# Side-chain swaps in an antibody Fv against PurS

The target was phosphoribosylformylglycinamidine synthase subunit PurS from Synechococcales.

Target sequence: MPRYQARVLVHLRPSVLDPAGEATRSAASRLGVQGIERLRIGKAVELELEASDEADARQQVELLSDRLLANPVIENWTLELKLS

Starting Fv, numbered sequentially along each chain: VH: QVQLVESGGGVVRPGRSLRLSCAASGFTFSIFYMNWVRQAPGKGLEWVAYISSDGSRKYYRDSVKGRFTISRDDSKNTLYLQMNSLRTEDTAVYYCARDPYYNPDFANSPDNQGVWGLGTTVTVSS VL: DIVMTQSPLSLSVTPGEPASISCRSSQSLRKISVVTLLDWYLQKPGHSPQLLIYLISDRASGVPDRFSGSGSGTEYTLKISRVEAEDVGVYYCMQYGPKSVTFGQGTKLEIK

This is the structural model for those sequences.
């Protein structure tokens, strides 16, 4: 079966406070980088899987992203998928 | 309290249609995956379909694909199952079911219980 | 589709004694998904199903610790360390896949 590489970026929804992002933005300002209007920190999840085709791979990763990788209350995710 | 109430079941002849509804209350309906699961008299549980929280992904067991359509209306907190071209083997109690999530930060929440309705009966007979 | 096969299909247990129910998948669940999405349900007589175990081994909220789950690959087990009268019913394993969901055929647990 073909192999796919997937990258899932998991990030807080815009309305959710991000204390780590705010702390990083504040630290950047102290280092002299003061033009940052918004700084958000998320997770990158990289995985490989075997699937019959790209649609199958996408469906598997989408299910995992929605049900396991992201907290459904506060996080969104995006998926980048390619054939290995 | 968290509640799912199914309706729309009945007795119909093969080839006819029914629409099932599931009214949800007591929780944030829009963030949960939802399922229809059926149970024929004296038989085990059989998954029918699920729909993702945003409604963009819908999946069906092979035996109902092309005949049944799952949908949701988050403004009414309601899940639907449109059942067309009904067959005698579709005879069952149909349950509306809310899926749990597996994410560690949410999995231990009291709100992350699998919740099922009491079911609505569909009988297809000639 | 993945086929889930439970054994035994019926189990009669003396109160206070342990019980074990197995569920076998037609192919390794680890090869289908990075995370094995396997759950256990109990349907008590006259009731709708209730979740007992999710993600192979995690107990759902409110489930007594006498219930435990384990397994990997193609073989998964639900154990009850001490069966009580309230445990009577039909137990189902369930595999949640991206395109479909599959239940085992059920195991009826009765009290001797």
């Amino acid at each position: 079966m073909p192999r796919y590489q997937a990258r899932v970026l998991v990030h807080l929804r815009p309305s959710v406070l991000d204390p780590a992002g705010e702390a990083t933005r504040s630290a950047a300002s102290r280092l002299g980088v003061q033009g940052i209007e918004r700084l958000r920190i998320g997770k990158a999840v990289e995985l490989e899987l075997e699937a019959s085709d790209e649609a199958d791979a996408r469906q598997q990763v989408e299910l995992l992203s929605d049900r396991l990788l992201a907290n459904p209350v506060i996080e969104n995710w995006t998926l980048e998928l390619k054939l290995s | 309290q968290v509640q799912l109430v199914e309706s729309g079941g009945g007795v119909v002849r093969p080839g006819r249609s029914l629409r099932l509804s599931c009214a949800a209350s007591g929780f944030t309906f829009s963030i949960f995956y939802m399922n229809w699961v059926r149970q024929a008299p004296g038989k085990g549980l059989e998954w029918v379909a699920y729909i993702s929280s945003d409604g963009s992904r819908k999946y069906y067991r092979d035996s109902v694909k092309g005949r049944f359509t799952i949908s949701r209306d988050d403004s009414k907190n309601t899940l639907y199952l449109q059942m067309n071209s009904l067959r005698t083997e579709d005879t069952a109690v149909y349950y509306c079911a809310r899926d749990p999530y597996y994410n560690p930060d949410f999995a231990n929440s009291p709100d992350n219980q699998g919740v099922w309705g009491l079911g609505t009966t569909v009988t297809v007979s000639s | 589709d993945i086929v889930m096969t439970q054994s035994p299909l019926s189990l009669s247990v003396t109160p206070g004694e342990p019980a074990s129910i197995s569920c076998r998948s037609s192919q390794s669940l680890r090869k289908i998904s990075v995370v094995t999405l396997l759950d256990w349900y109990l349907q008590k007589p006259g009731h709708s199903p209730q979740l007992l175990i999710y993600l192979i081994s995690d107990r759902a909220s409110g489930v007594p610790d006498r219930f435990s789950g384990s397994g990997s690959g193609t073989e998964y087990t639900l154990k009850i360390s001490r069966v009580e009268a309230e445990d009577v019913g039909v137990y189902y394993c369930m595999q949640y896949g991206p395109k479909s969901v599959t239940f085992g055929q059920g195991t009826k647990l009765e009290i001797k």

Every structure, and every gain, loss or lack of change in binding, was computed rather than measured.

## VH tyrosine 101 to alanine, VH asparagine 103 to serine, VL serine 33 to aspartate

Predicted affinity decreased with these three swaps. In the starting design, VH Tyr101 lay against target Asp66, Arg67 and Pro72, VH Asn103 hydrogen-bonded to the target backbone from Arg67 to Ala70, and VL Ser33 grazed target Gln60. The candidate could not be placed reliably. Shortening both CDR-H3 side chains may have loosened their hold on the end of the target helix.

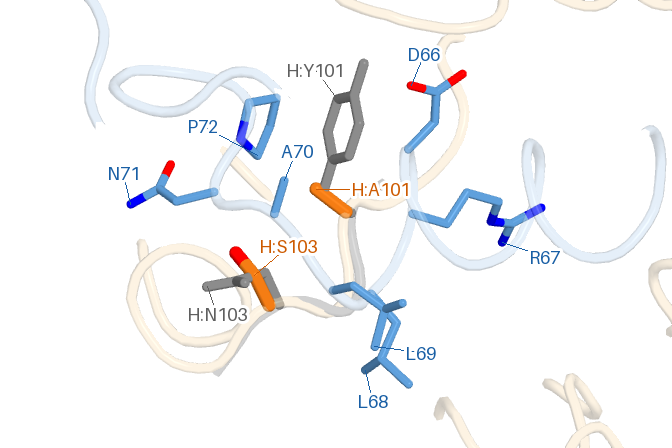
VH asparagine 103 to serine and tyrosine 101 to alanine beside target Asp66 through Pro72, with old side chains gray, new ones orange and target residues blue. Each close-up shows one of several predicted models, with close polar atoms joined by dashes; the text follows the consensus of the predictions, so the two can differ.

## VH aspartate 99 to serine, VL leucine 37 to phenylalanine, VL glycine 97 to threonine

This combination was expected to enhance affinity and became the current lead. VL Phe37 kept leucine's contact with target Leu63 and also reached Arg67, while VH Ser99 gave up a salt bridge to that arginine. VL position 97 still only brushed target Leu63. Elsewhere, VH Ile31 met target Val73, and VL Ser33 and Val35 gained hydrogen bonds to target Gln60. The aromatic ring plausibly improved packing, although its share of the gain was not isolated.

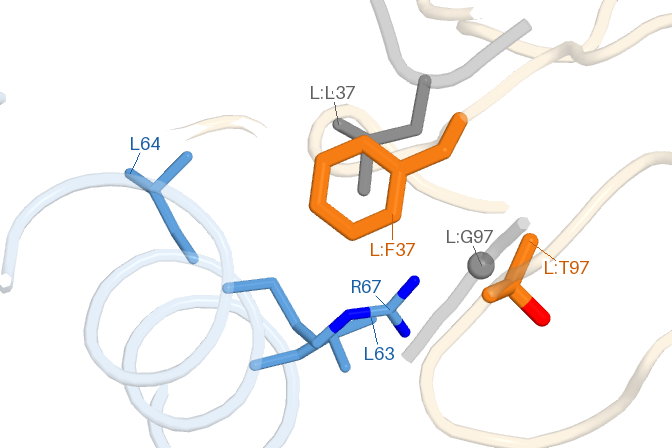
VL leucine 37 to phenylalanine and glycine 97 to threonine, with target Leu63, Leu64 and Arg67.

## VH tyrosine 33 to asparagine

Computed binding went down sharply with this CDR-H1 swap. Asparagine preserved the hydrogen bond to target Asp66 but lost the ring's packing against Leu63, Asp66 and Arg67. Several contacts elsewhere also disappeared. Tyrosine's broad surface therefore seemed to supply something a hydrogen bond alone could not.

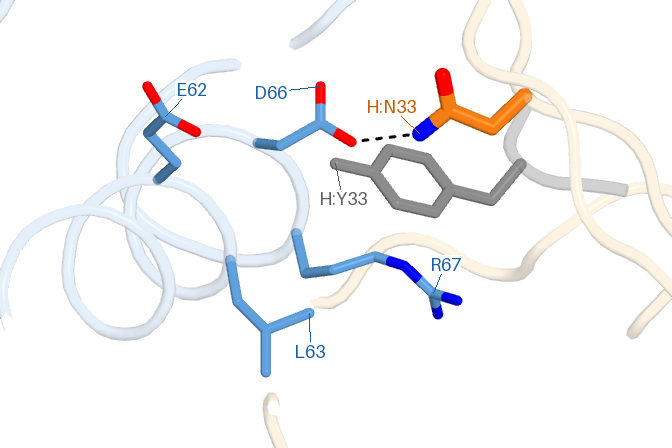
VH tyrosine 33 to asparagine, with target Glu62, Leu63, Asp66 and Arg67.

## VH tyrosine 102 to serine, VL valine 35 to isoleucine, VL tyrosine 96 to threonine

Together, these swaps were predicted to destabilize the complex greatly. VH Ser102 retained the backbone hydrogen bond to target Arg67 but lost tyrosine's packing against Arg67 and Leu68. VL Ile35 traded contact with target Gln60 for Leu68, and VL Thr96 only skimmed target Leu63, where tyrosine had rested. Any of these changes could have contributed.

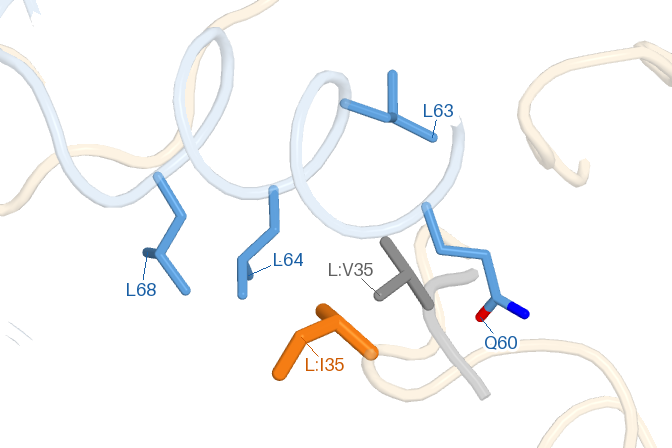
VL valine 35 to isoleucine, with target Gln60, Leu63, Leu64 and Leu68.

## VH tyrosine 33 to lysine, VH serine 99 to tryptophan, VH asparagine 103 to aspartate

This candidate showed a large decrease in predicted affinity. Its binding geometry was uncertain, so any explanation remained tentative. It removed the VH Tyr33 ring and added bulk near target Arg67. Aspartate also lacks the amide with which VH Asn103 could donate hydrogen bonds to target backbone carbonyls.

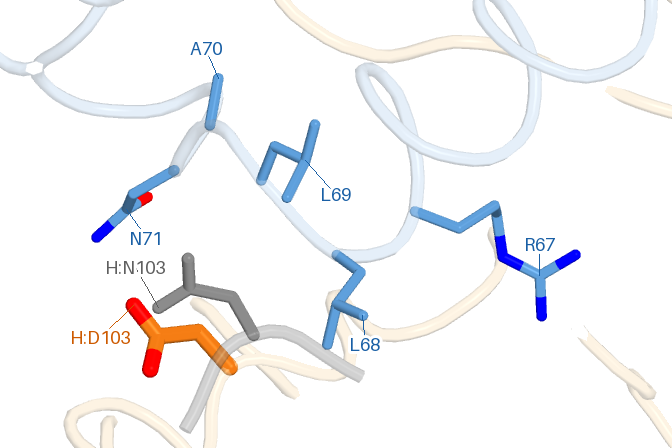
VH asparagine 103 to aspartate, with target Arg67 through Asn71.

## VH tyrosine 102 to aspartate

On its own, this swap was expected to reduce affinity severely. VH Tyr102 had hydrogen-bonded to target Arg67 and covered both it and Leu68. No dependable arrangement emerged for the candidate, but a short, charged side chain probably made a poor neighbor for the leucine.

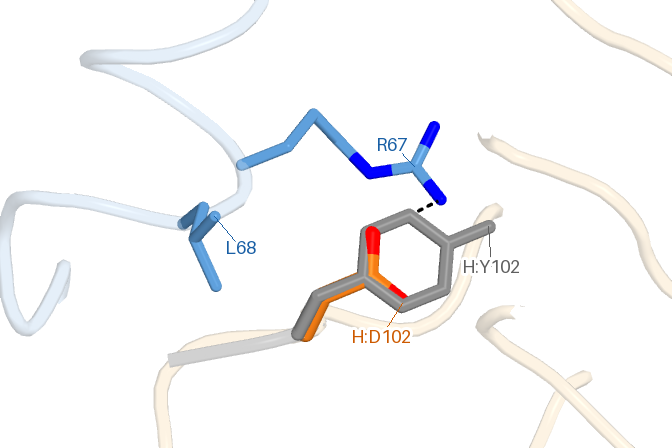
VH tyrosine 102 to aspartate, with target Arg67 and Leu68.

## VL serine 33 to arginine

Arginine at this CDR-L1 position lowered computed binding. Serine's hydrogen bond to target Gln60 gave way to glancing contacts with Glu50 and Gln60, suggesting that the longer side chain found no equivalent partner.

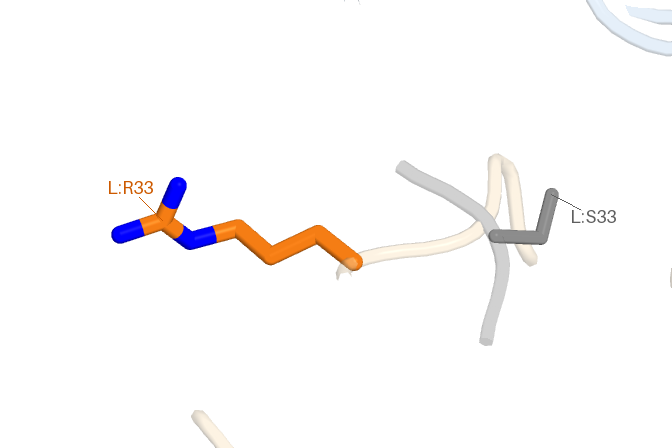
VL serine 33 to arginine, with the old binder overlaid on the new pose and no target residue near enough to draw.

## VH tyrosine 102 to threonine, VL valine 35 to glutamine, VL lysine 99 to isoleucine

Predicted affinity fell steeply for this candidate, whose position on the target was unresolved. The swaps removed the VH Tyr102 ring, made VL position 35 polar where valine had met target Leu64, and eliminated the charge that paired VL Lys99 with target Asp56. Their separate costs were unknown.

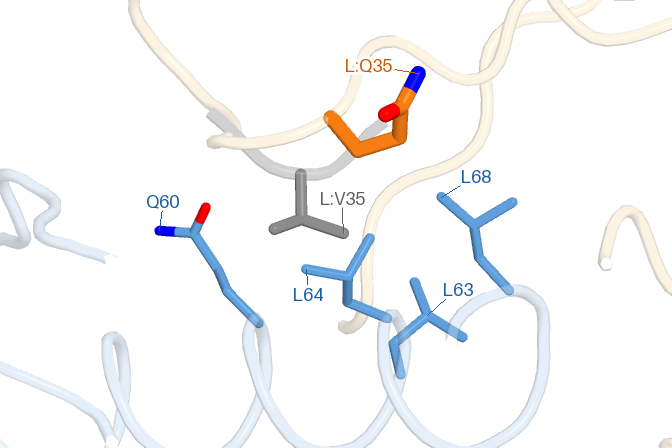
VL valine 35 to glutamine, with target Gln60, Leu63, Leu64 and Leu68.

## VL valine 35 to serine

Computed binding was essentially unchanged by this swap, and the current lead kept valine. Like valine, serine hydrogen-bonded to target Gln60 and contacted Leu64. It also reached target Leu63, while VL Val34 gained contacts with target Leu49 and Gln60, perhaps compensating for the smaller side chain.

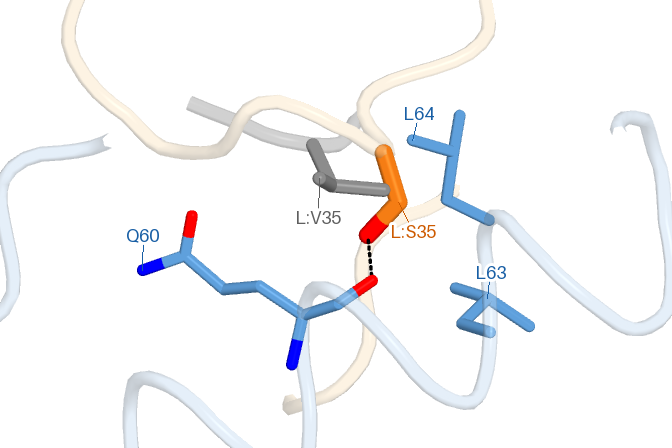
VL valine 35 to serine, with target Gln60, Leu63 and Leu64.

## VL tyrosine 96 to aspartate

This CDR-L3 swap was predicted to destabilize the complex. Aspartate replaced packing against target Leu63 with a salt bridge to Arg67. Meanwhile, VL Val35 lost its hydrogen bond to target Gln60, and VH Arg57 its packing against target Glu62. The new ion pair may not have repaid the cost of removing a carboxylate from water.

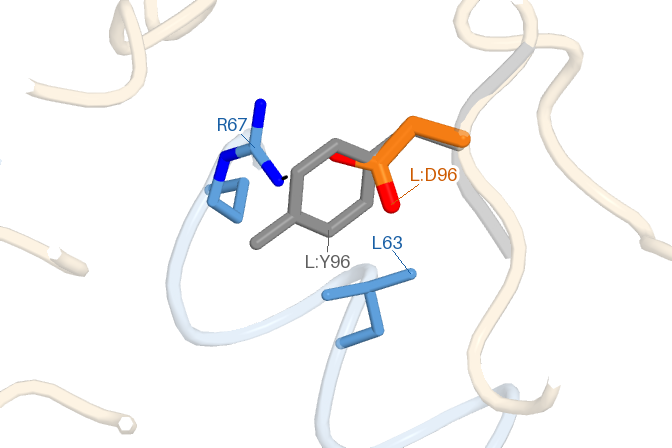
VL tyrosine 96 to aspartate, with target Leu63 and Arg67.

## VL tyrosine 96 to threonine

With threonine here, predicted affinity increased, and the candidate became the current lead. Tyrosine had rested against target Leu63, whereas threonine made only marginal contact with Leu63 and Arg67, so the contacts did not explain the gain. The earlier loss in the combination containing this swap probably involved its accompanying changes.

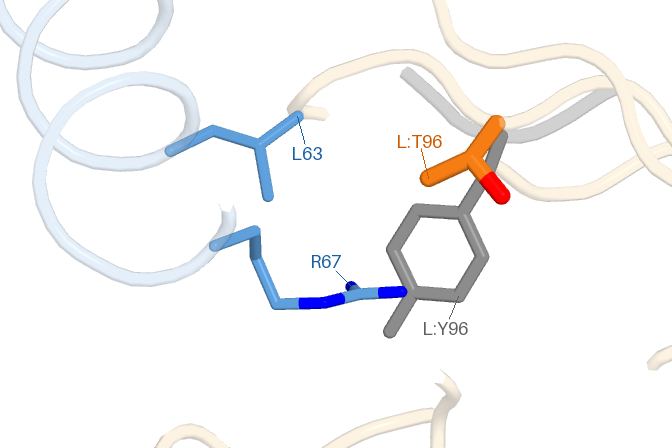
VL tyrosine 96 to threonine, with target Leu63 and Arg67.

## VL phenylalanine 37 to alanine

A large drop in computed binding followed this swap. In the current lead, the ring spanned target Leu63, Leu64 and Arg67, whereas alanine made no lasting contact. VH Tyr102 also lost its packing against target Leu68, suggesting that the ring both covered the helix and supported neighboring contacts.

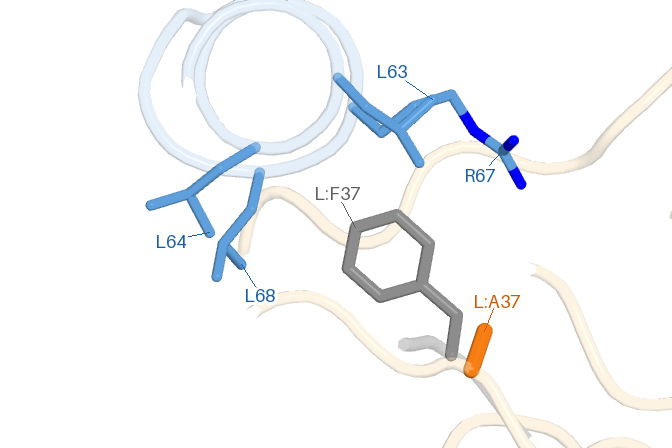
VL phenylalanine 37 to alanine, with target Leu63, Leu64, Arg67 and Leu68.

## VH serine 52 to threonine, VH serine 99 to alanine, VH proline 100 to valine

These swaps were predicted to stabilize the complex and were carried into the current lead. Their own contacts did not change: VH position 52 had no stable partner, 99 grazed target Arg67, and 100 bonded to it through the backbone. The benefit may have been indirect, since VH Arg57 and Tyr59 gained interactions with target Gln59, and VL Val35 with target Leu63.

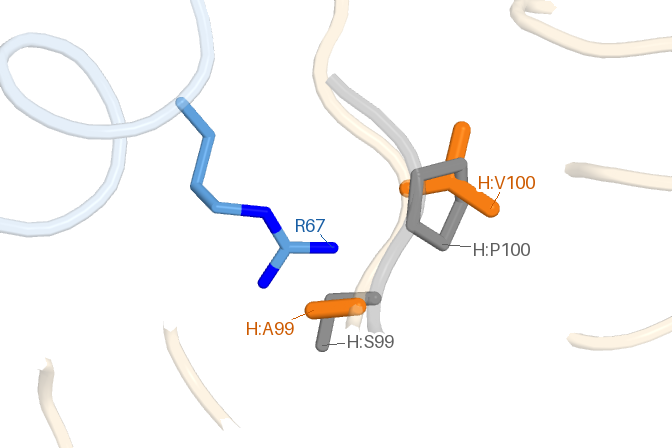
VH proline 100 to valine and serine 99 to alanine, with target Arg67.

## VH tyrosine 102 to arginine, VH aspartate 105 to arginine, VL threonine 96 to asparagine

This set was expected to reduce affinity substantially. VH Arg102 kept the backbone bond to target Arg67 but no longer packed against it, and VH Asn103 lost hydrogen bonds to target Arg67 and Ala70. VH position 105 shifted its faint contact from target Asn71 to Lys43, while VL Asn96 gained a hydrogen bond to target Arg67. Added positive charge near basic target residues may have been unfavorable.

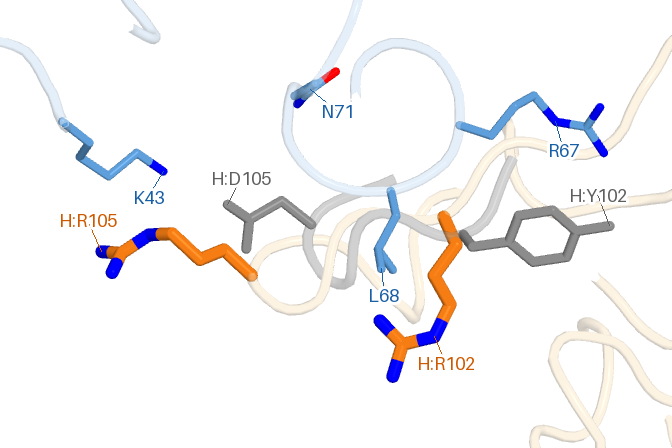
VH tyrosine 102 to arginine and aspartate 105 to arginine, with target Lys43, Arg67, Leu68 and Asn71.

## VH valine 100 to tryptophan, VH asparagine 103 to tryptophan, VL serine 33 to leucine

Computed binding went down markedly with these swaps. VH Trp100 preserved the backbone bond to target Arg67. VH Trp103 lay along target Leu68 through Asn71 without asparagine's hydrogen bonds, and VL Leu33 touched target Gln60 without serine's. VL Val34 and Val35 also lost their backbone bonds to that glutamine. Nonpolar contact apparently could not replace these polar interactions.

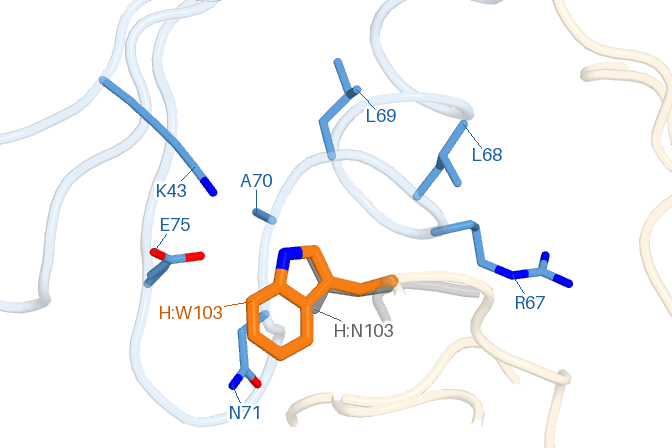
VH asparagine 103 to tryptophan, with target Lys43, Arg67 through Asn71, and Glu75.

## The resulting design and the target's preferences

The best design combined VH serine 52 to threonine, aspartate 99 to alanine and proline 100 to valine with VL leucine 37 to phenylalanine, tyrosine 96 to threonine and glycine 97 to threonine. Its predicted affinity was far above that of the start, and its interface was modelled with confidence.

Final Fv: VH: QVQLVESGGGVVRPGRSLRLSCAASGFTFSIFYMNWVRQAPGKGLEWVAYITSDGSRKYYRDSVKGRFTISRDDSKNTLYLQMNSLRTEDTAVYYCARAVYYNPDFANSPDNQGVWGLGTTVTVSS VL: DIVMTQSPLSLSVTPGEPASISCRSSQSLRKISVVTFLDWYLQKPGHSPQLLIYLISDRASGVPDRFSGSGSGTEYTLKISRVEAEDVGVYYCMQTTPKSVTFGQGTKLEIK

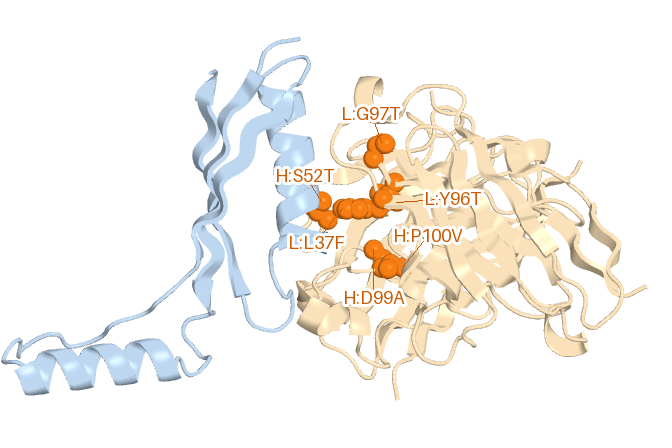
The whole final complex, with the target pale blue, the binder pale orange and side chains differing from the start as orange spheres.

The predictions favored aromatic side chains against the target helix around Leu63, Arg67 and Leu68. Single swaps supported this at VH Tyr33, VH Tyr102 and VL Phe37. At the helix end, the favored designs kept the amide of VH Asn103 against the target backbone and VH Tyr101 beside target Pro72, although both were changed only in combinations. VH Phe106 covered target Pro72 and Val73 but was never varied.

Smaller side chains suited other sites: serine at VL 33 to bond with target Gln60, valine or serine at VL 35, threonine at VL 96 and, within combinations, serine or alanine at VH 99. The predictions disfavored removing the key rings, placing arginine at VL 33, and introducing aspartate at VH 102 or VL 96, despite the nearby positive charge of target Arg67.